# Side-chain substitutions in a minibinder against CtsR

The starting design was a 64-residue helical minibinder modelled against the transcriptional regulator CtsR from a Clostridiales bacterium. All structures and binding effects described here were predicted by computer, not measured experimentally.

Target sequence: MARLSDVIEDFIKALLSDSEGSLELQRNELASYFECAPSQINYVLATRFSANQGYYIESRRGGGGYIRIVRLDIDKDGYLLHLLKKGIGSSLSEQSAMQIIQRMVNQEYISEKAAFLMKSAVTNKAIAIPSTIKDSIRASILKSMITAVMAFDEKNV

Starting design: MDGYTIEEFERIAAGGDSDEHEALRKLLRAYDRIIAKGLSPNSSEVKAVMVVIRDIARKIKEAQ

Folding the sequences together gives this model.
């Protein structure tokens, strides 16, 4: 699906990559490139560049002023270890698991193929058991996959 | 897609009416506006729009 939101998202991601993970942009300027309302730009920023997806957004000015987008420069192993020790906990909903996996791909900690497989493994459908313990098993499965990611990366040093 | 000129991307964009073709047309118009602002071909904005143009054009070619 080639929606305007997807085009704008891909453009901003290309800018972030070229600027080493931090950029300043003006909403009005971006809106003029794509002939859209500034509200469309705000929608993309709020939905595609959220903190849960691993981005920090800071407004320097109101209205059509510039904003700063930073891809969080979190040490990969530090973040993954935090997830294992504290971030996931003993119980994890399907939605929370999907958000964590999406953040890992947004931060380039895992490939899109790996994220696709991980998401498939933690669905309510894949965990075909009574609902009372489903979330605890999901937490355990995701922790195991994160441990595997860390172990695989160490072998490739 | 490396080595394709803007004119070649415009021909690809004109070759159909899929969502991807419409996205490519939108991207080519964005390219024109970025260039009209006087930004160099090496600017971050030109490089970024060309990355997305090439990616969409590749998807169109692979679907044909």
């Amino acid at each position: 699906m080639a929606r305007l939101s997807d085009v704008i998202e891909d453009f901003i991601k290309a800018l972030l990559s070229d600027s080493e993970g931090s950029l300043e942009l003006q909403r009005n300027e971006l809106a003029s490139y794509f002939e859209c309302a500034p509200s469309q730009i705000n929608y993309v920023l709020a939905t595609r560049f959220s903190a849960n997806q691993g981005y920090y957004i800071e407004s320097r000015r109101g209205g059509g002023g510039y904003i700063r987008i930073v891809r969080l420069d979190i040490d990969k192993d530090g973040y993954l270890l935090h997830l294992l020790k504290k971030g996931i906990g003993s119980s994890l909903s399907e939605q929370s698991a999907m958000q964590i996996i999406q953040r890992m791909v947004n931060q380039e900690y895992i490939s899109e193929k790996a994220a696709f497989l991980m998401k498939s493994a933690v669905t309510n459908k894949a965990i075909a058991i009574p609902s009372t313990i489903k979330d605890s098993i999901r937490a355990s499965i995701l922790k195991s996959m994160i441990t595997a990611v860390m172990a695989f990366d160490e072998k490739n040093v | 897609m490396d080595g394709y000129t803007i004119e070649e991307f415009e021909r690809i964009a004109a070759g159909g009416d899929s969502d991807e073709h419409e996205a490519l047309r939108k991207l080519l118009r964005a390219y024109d506006r970025i260039i009209a602002k006087g930004l160099s071909p090496n600017s971050s904005e030109v490089k970024a729009v060309m990355v997305v143009i090439r990616d969409i054009a590749r998807k169109i070619k692979e679907a044909q």

The binder met the target through its second and third helices. Along helix 2, Leu27 lay against target Val7, Ala30 against target Phe34, and Ile34 against target Phe11 and Tyr33. On helix 3, Ala48 and Val49 also touched target Phe11. Around these largely nonpolar contacts, the binder's Arg33, Lys37 and Lys47 formed salt bridges with target Glu35, Glu29 and Asp18, respectively.

Each design was made from, and compared with, the best so far, called the working design. All substitutions were in the binder, and residues belong to the binder unless marked as the target's.

## 1. Positions 45 and 47

Changing glutamate 45 to lysine and lysine 47 to arginine weakened the modelled interaction. On helix 3, Arg47 preserved the salt bridge to target Asp18, while Lys45 stayed against target Tyr33 and paired with target Glu29. However, Lys37 lost its own bridge to that glutamate, and Ser44 its hydrogen bond to target Asp18. The new lysine may simply have displaced an existing partner.

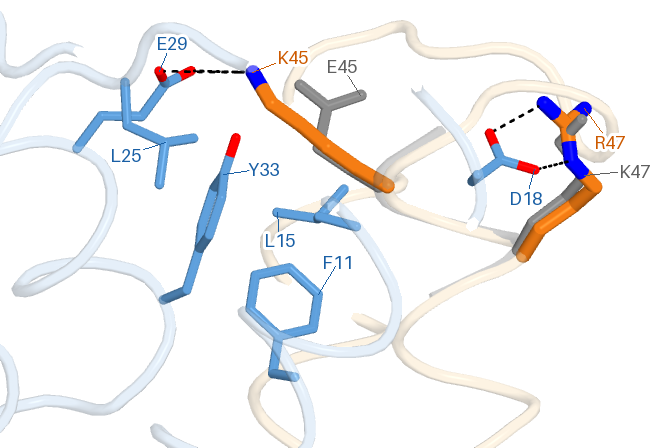
Glutamate 45 to lysine and lysine 47 to arginine, with old side chains gray, new ones orange, and target residues including Asp18, Glu29 and Tyr33 blue. Throughout, dashed lines are the polar contacts of just the one model drawn; only those that persist from model to model count as bonds in the text.

## 2. Positions 27 and 33

Leucine 27 to glutamine with arginine 33 to histidine was predicted to destabilize the complex greatly, and the binder could not be placed reliably. Glutamine put a polar group where leucine had met target Val7. Histidine, shorter and mostly neutral, probably could not reproduce arginine's salt bridge to target Glu35 or its hydrogen bond to the backbone of target Tyr33.

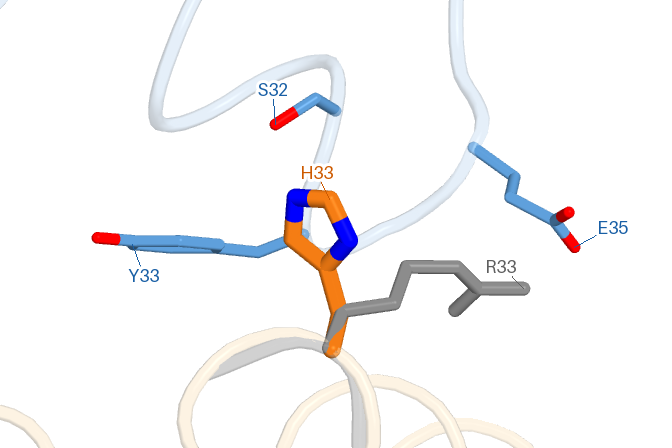
Arginine 33 to histidine, overlaid on the earlier pose beside target Ser32, Tyr33 and Glu35.

## 3. Positions 34 and 44

With isoleucine 34 changed to valine and serine 44 to glutamate, the modelled interaction became much weaker. No dependable arrangement emerged. Valine offers less surface to target Phe11 and Tyr33, and glutamate could repel target Asp18, serine's former hydrogen-bond partner.

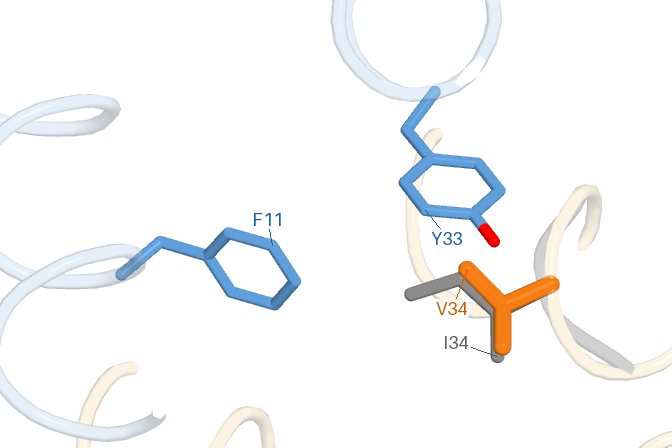
Isoleucine 34 to valine, overlaid on the earlier pose beside target Phe11 and Tyr33.

## 4. Positions 34 and 49

Isoleucine 34 to phenylalanine and valine 49 to methionine sharply weakened the modelled interaction, leaving the binder's position uncertain. Both original residues touched target Phe11, so enlarging them together may have crowded that ring.

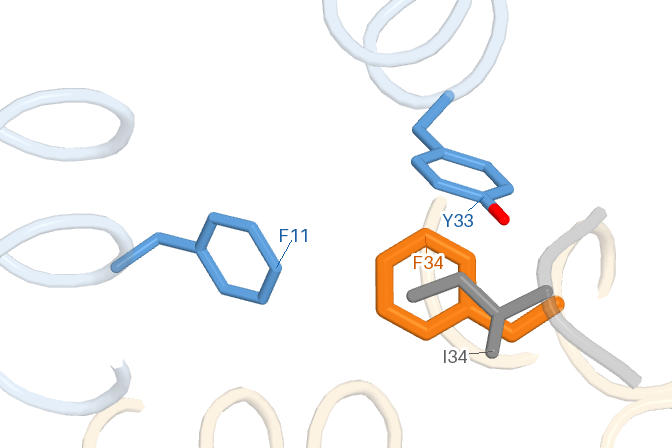
Isoleucine 34 to phenylalanine, with target Phe11 and Tyr33.

## 5. Positions 45 and 49

Glutamate 45 to lysine, paired with valine 49 to isoleucine, was predicted to destabilize the complex. Ile49 kept valine's contact with target Phe11 and also reached target Phe34. Lys45 again took target Glu29 from Lys37, and the Ser44 hydrogen bond again disappeared. The resemblance to design 1 suggested that the lysine was responsible, although it was not tested alone.

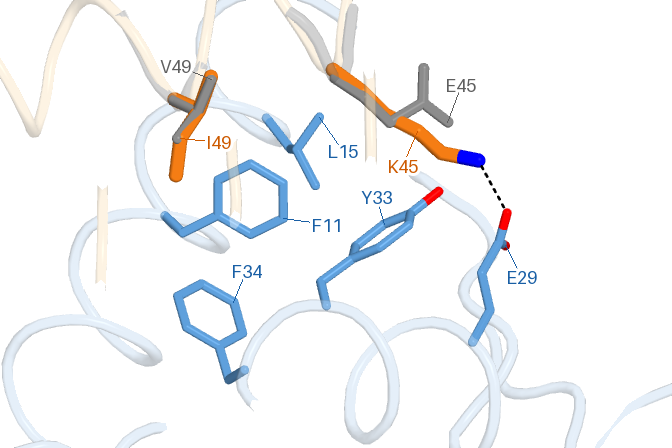
Glutamate 45 to lysine and valine 49 to isoleucine, near target Phe11, Glu29, Tyr33 and Phe34.

## 6. Positions 26 and 30

A large predicted destabilization followed lysine 26 to glycine and alanine 30 to glutamate. The model gave no trustworthy placement. Lys26 had only grazed target Leu4, but glycine could loosen helix 2, and glutamate would bring a charge against the nonpolar ring of target Phe34.

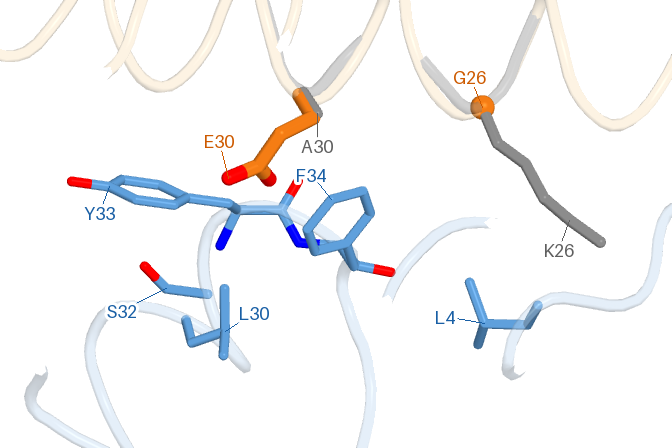
Alanine 30 to glutamate and lysine 26 to glycine, overlaid on the earlier pose near target Leu4, Tyr33 and Phe34.

## 7. Positions 20 and 33

Changing glutamate 20 to lysine and arginine 33 to proline made the modelled interaction far weaker, with no well-defined complex. Glu20 had been peripheral, brushing the target's amino terminus. Proline removed the charge that paired with target Glu35 and, lacking a backbone amide hydrogen, probably disturbed helix 2.

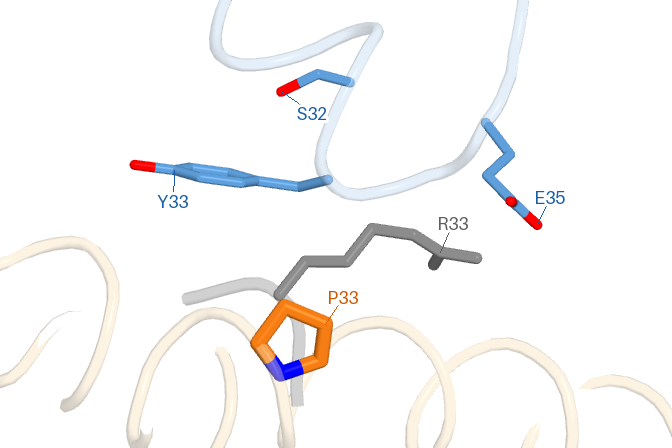
Arginine 33 to proline, overlaid on the earlier pose beside target Ser32, Tyr33 and Glu35.

## 8. Positions 39 and 52

Leucine 39 to isoleucine and valine 52 to isoleucine were predicted to be strongly destabilizing, and the binding geometry became uncertain. Leu39, in a loop, had lightly touched target Tyr33, while Val52 had rested on target Asp10. These contacts did not explain so large an effect from conservative substitutions.

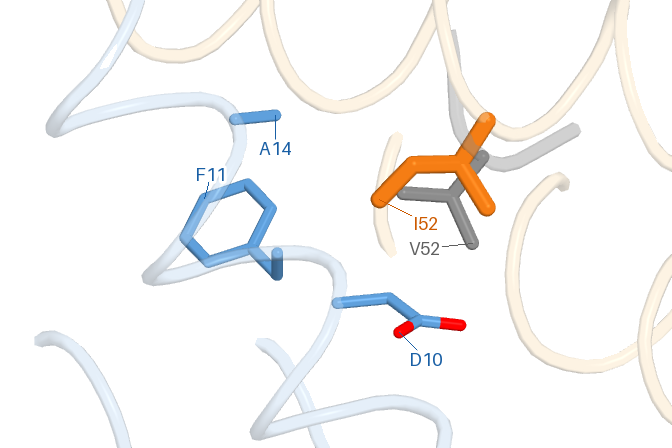
Valine 52 to isoleucine, with target Asp10, Phe11 and Ala14.

## 9. Positions 27 and 47

After leucine 27 was changed to aspartate and lysine 47 to histidine, the modelled interaction was much weaker and the binder's placement unreliable. Aspartate would be costly to bury against target Val7, and histidine was probably a poor replacement for lysine's charge beside target Asp18.

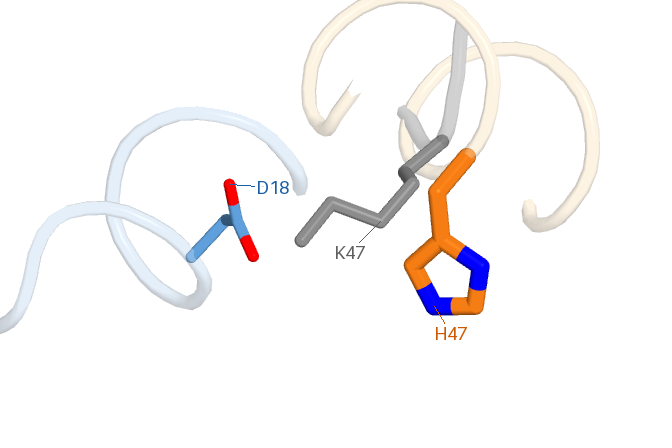
Lysine 47 to histidine, overlaid on the earlier pose beside target Asp18.

## 10. Positions 34 and 52

Isoleucine 34 to tyrosine with valine 52 to asparagine greatly destabilized the predicted complex, leaving no credible pose. A rigid ring may have fitted poorly against target Phe11 and Tyr33, as in design 4. Asparagine also removed the nonpolar surface that valine had presented to target Asp10.

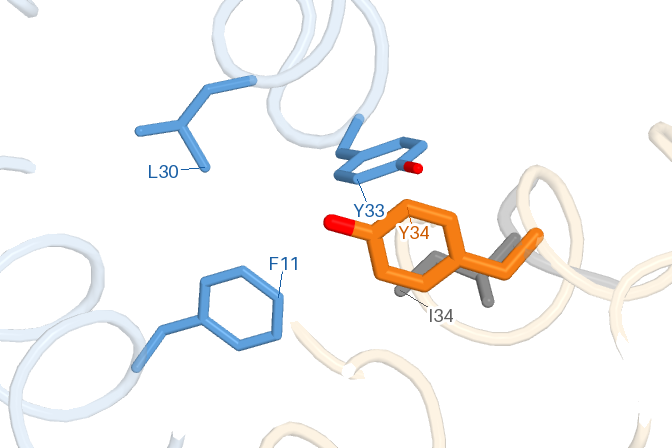
Isoleucine 34 to tyrosine, overlaid on the earlier pose beside target Phe11, Leu30 and Tyr33.

## 11. Positions 20 and 30

Glutamate 20 to proline and alanine 30 to isoleucine left the strength of the modelled interaction about unchanged. The binder sat differently, however, and neither new residue touched the target consistently. This gave no evidence that isoleucine fitted alanine's place against target Phe34, and the substitutions were not kept.

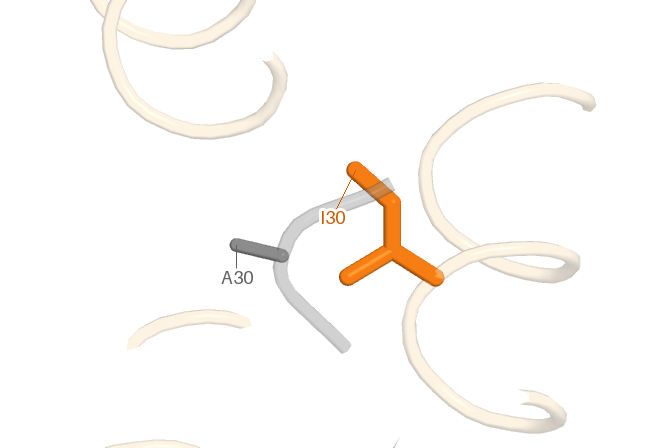
Alanine 30 to isoleucine, with the old binder overlaid on the new pose and no target residue near enough to draw.

## 12. Positions 27 and 45

Combining leucine 27 to glycine with glutamate 45 to lysine weakened the modelled interaction severely. The binder's orientation was unresolved. Lys45 had accompanied milder losses before, which suggested an added cost from stripping away the side chain that covered target Val7.

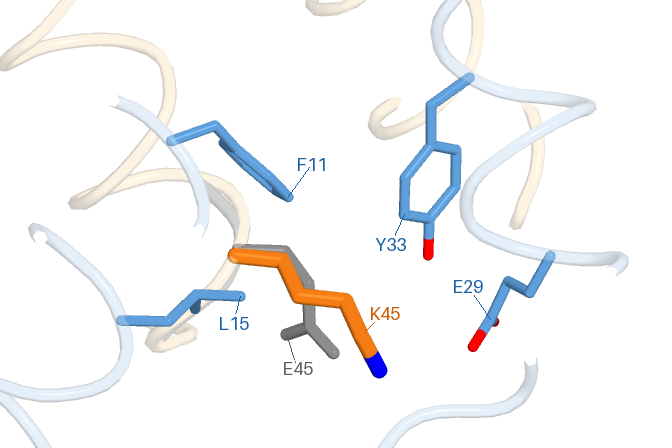
Glutamate 45 to lysine, with target Phe11, Leu15, Glu29 and Tyr33.

## 13. Positions 37 and 49

Lysine 37 to glutamine and valine 49 to isoleucine were predicted to stabilize the complex. Gln37 gave up the salt bridge to target Glu29 and only skimmed target Ser32 and Tyr33. Ile49, one carbon larger than valine, touched target Phe34 as well as Phe11. Fuller packing may have helped, but design 5 had the same contact, so neither substitution could be credited alone. Both were kept, and this variant replaced the start as the working design.

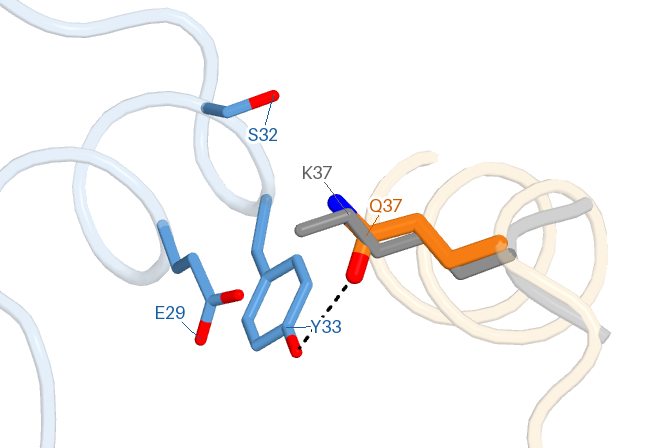
Lysine 37 to glutamine, with target Glu29, Ser32 and Tyr33.

## 14. Positions 23 and 30

With alanine 23 changed to tryptophan and alanine 30 to tyrosine, the modelled interaction grew far weaker, and no convincing placement remained. Ala23 had sat against target Ala2, and Ala30 against target Tyr33 and Phe34. Large rings probably could not fit where methyl groups had allowed helix 2 to approach closely.

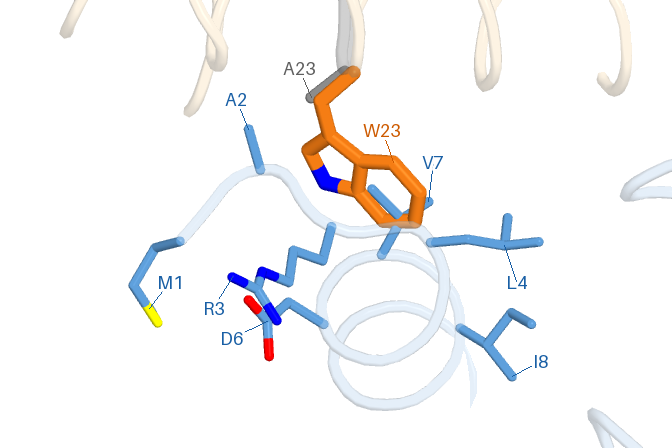
Alanine 23 to tryptophan, overlaid on the earlier pose near target Ala2, Arg3, Leu4 and Val7.

## 15. Positions 45 and 47

Changing glutamate 45 to tyrosine and lysine 47 to arginine strengthened the modelled interaction. Where glutamate had met only target Tyr33, tyrosine also reached target Phe11, Leu15 and Leu30 and hydrogen-bonded to target Glu29. Its ring appeared to suit this nonpolar patch with a polar edge. Arg47 maintained the bridge to target Asp18, as in design 1, making tyrosine the likelier source of the gain. Both substitutions entered the working design.

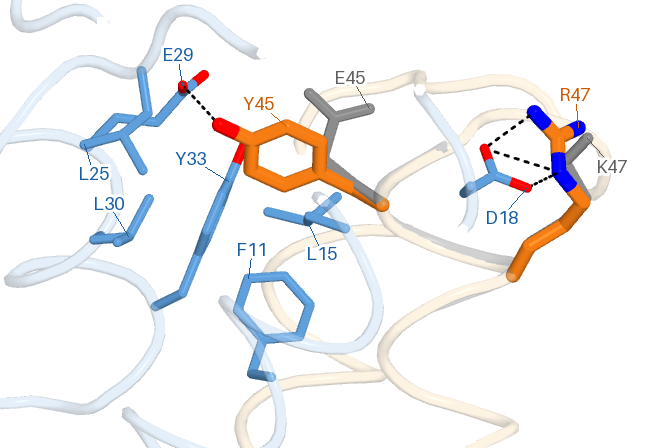
Glutamate 45 to tyrosine and lysine 47 to arginine, near target Phe11, Leu15, Asp18, Glu29, Leu30 and Tyr33.

## 16. Positions 26 and 34

Lysine 26 to isoleucine with isoleucine 34 to methionine was predicted to stabilize the complex. Ile26 remained marginal, brushing target Leu4, Val7 and Phe34. Met34 kept the contacts with target Phe11 and Tyr33, perhaps adapting to them better because it is flexible and unbranched.

Elsewhere, Gln37 gained a hydrogen bond to target Ser32, Leu39 settled against target Tyr33, and Asp19 met target Arg3. Arg29 lost a salt bridge to target Glu35, and Ile49 its contact with target Phe34. The gain could not be divided between the substitutions, and both were kept.

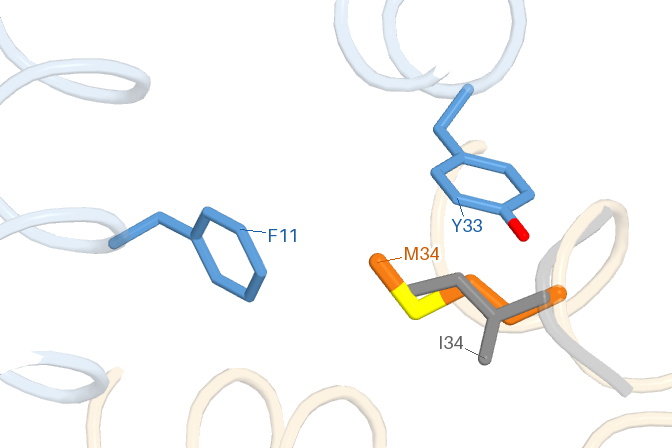
Isoleucine 34 to methionine, with target Phe11 and Tyr33.

## What CtsR wants from a binder

Design 16 was the best overall, with a far stronger modelled interaction than the start. It carried Ile26, Met34, Gln37, Tyr45, Arg47 and Ile49.

Final design: MDGYTIEEFERIAAGGDSDEHEALRILLRAYDRMIAQGLSPNSSYVRAIMVVIRDIARKIKEAQ

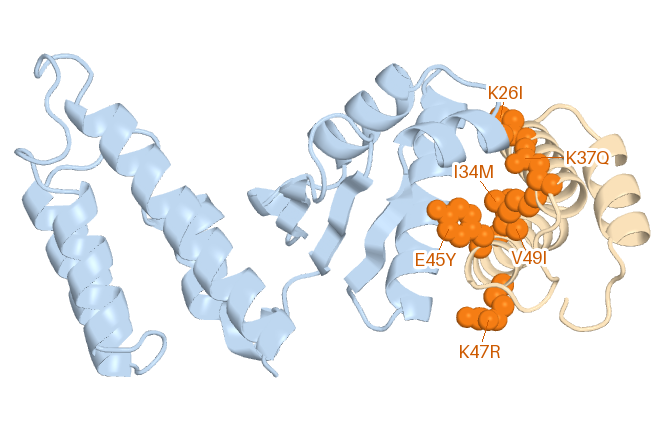
The whole final complex, with the target pale blue, the binder pale orange, and side chains that differ from the start as orange spheres.

The predictions favored a nonpolar core around target Phe11 and Tyr33, supplied by flexible Met34, aromatic Tyr45, small Ala48 and aliphatic Ile49. Alongside it, they favored leucine at 27 against target Val7 and alanine at 30 against target Phe34, with Leu39 and Val52 retained. At the edges, the preferred designs had long, positive side chains at 33 and 47 for target Glu35 and Asp18, while neutral glutamine sufficed at 37.

The predictions disfavored designs with polar residues or glycine at 27, glutamate or tyrosine at 30, histidine or proline at 33, valine or aromatic rings at 34, and lysine at 45. Because substitutions always came in pairs, each single-position preference remains an inference.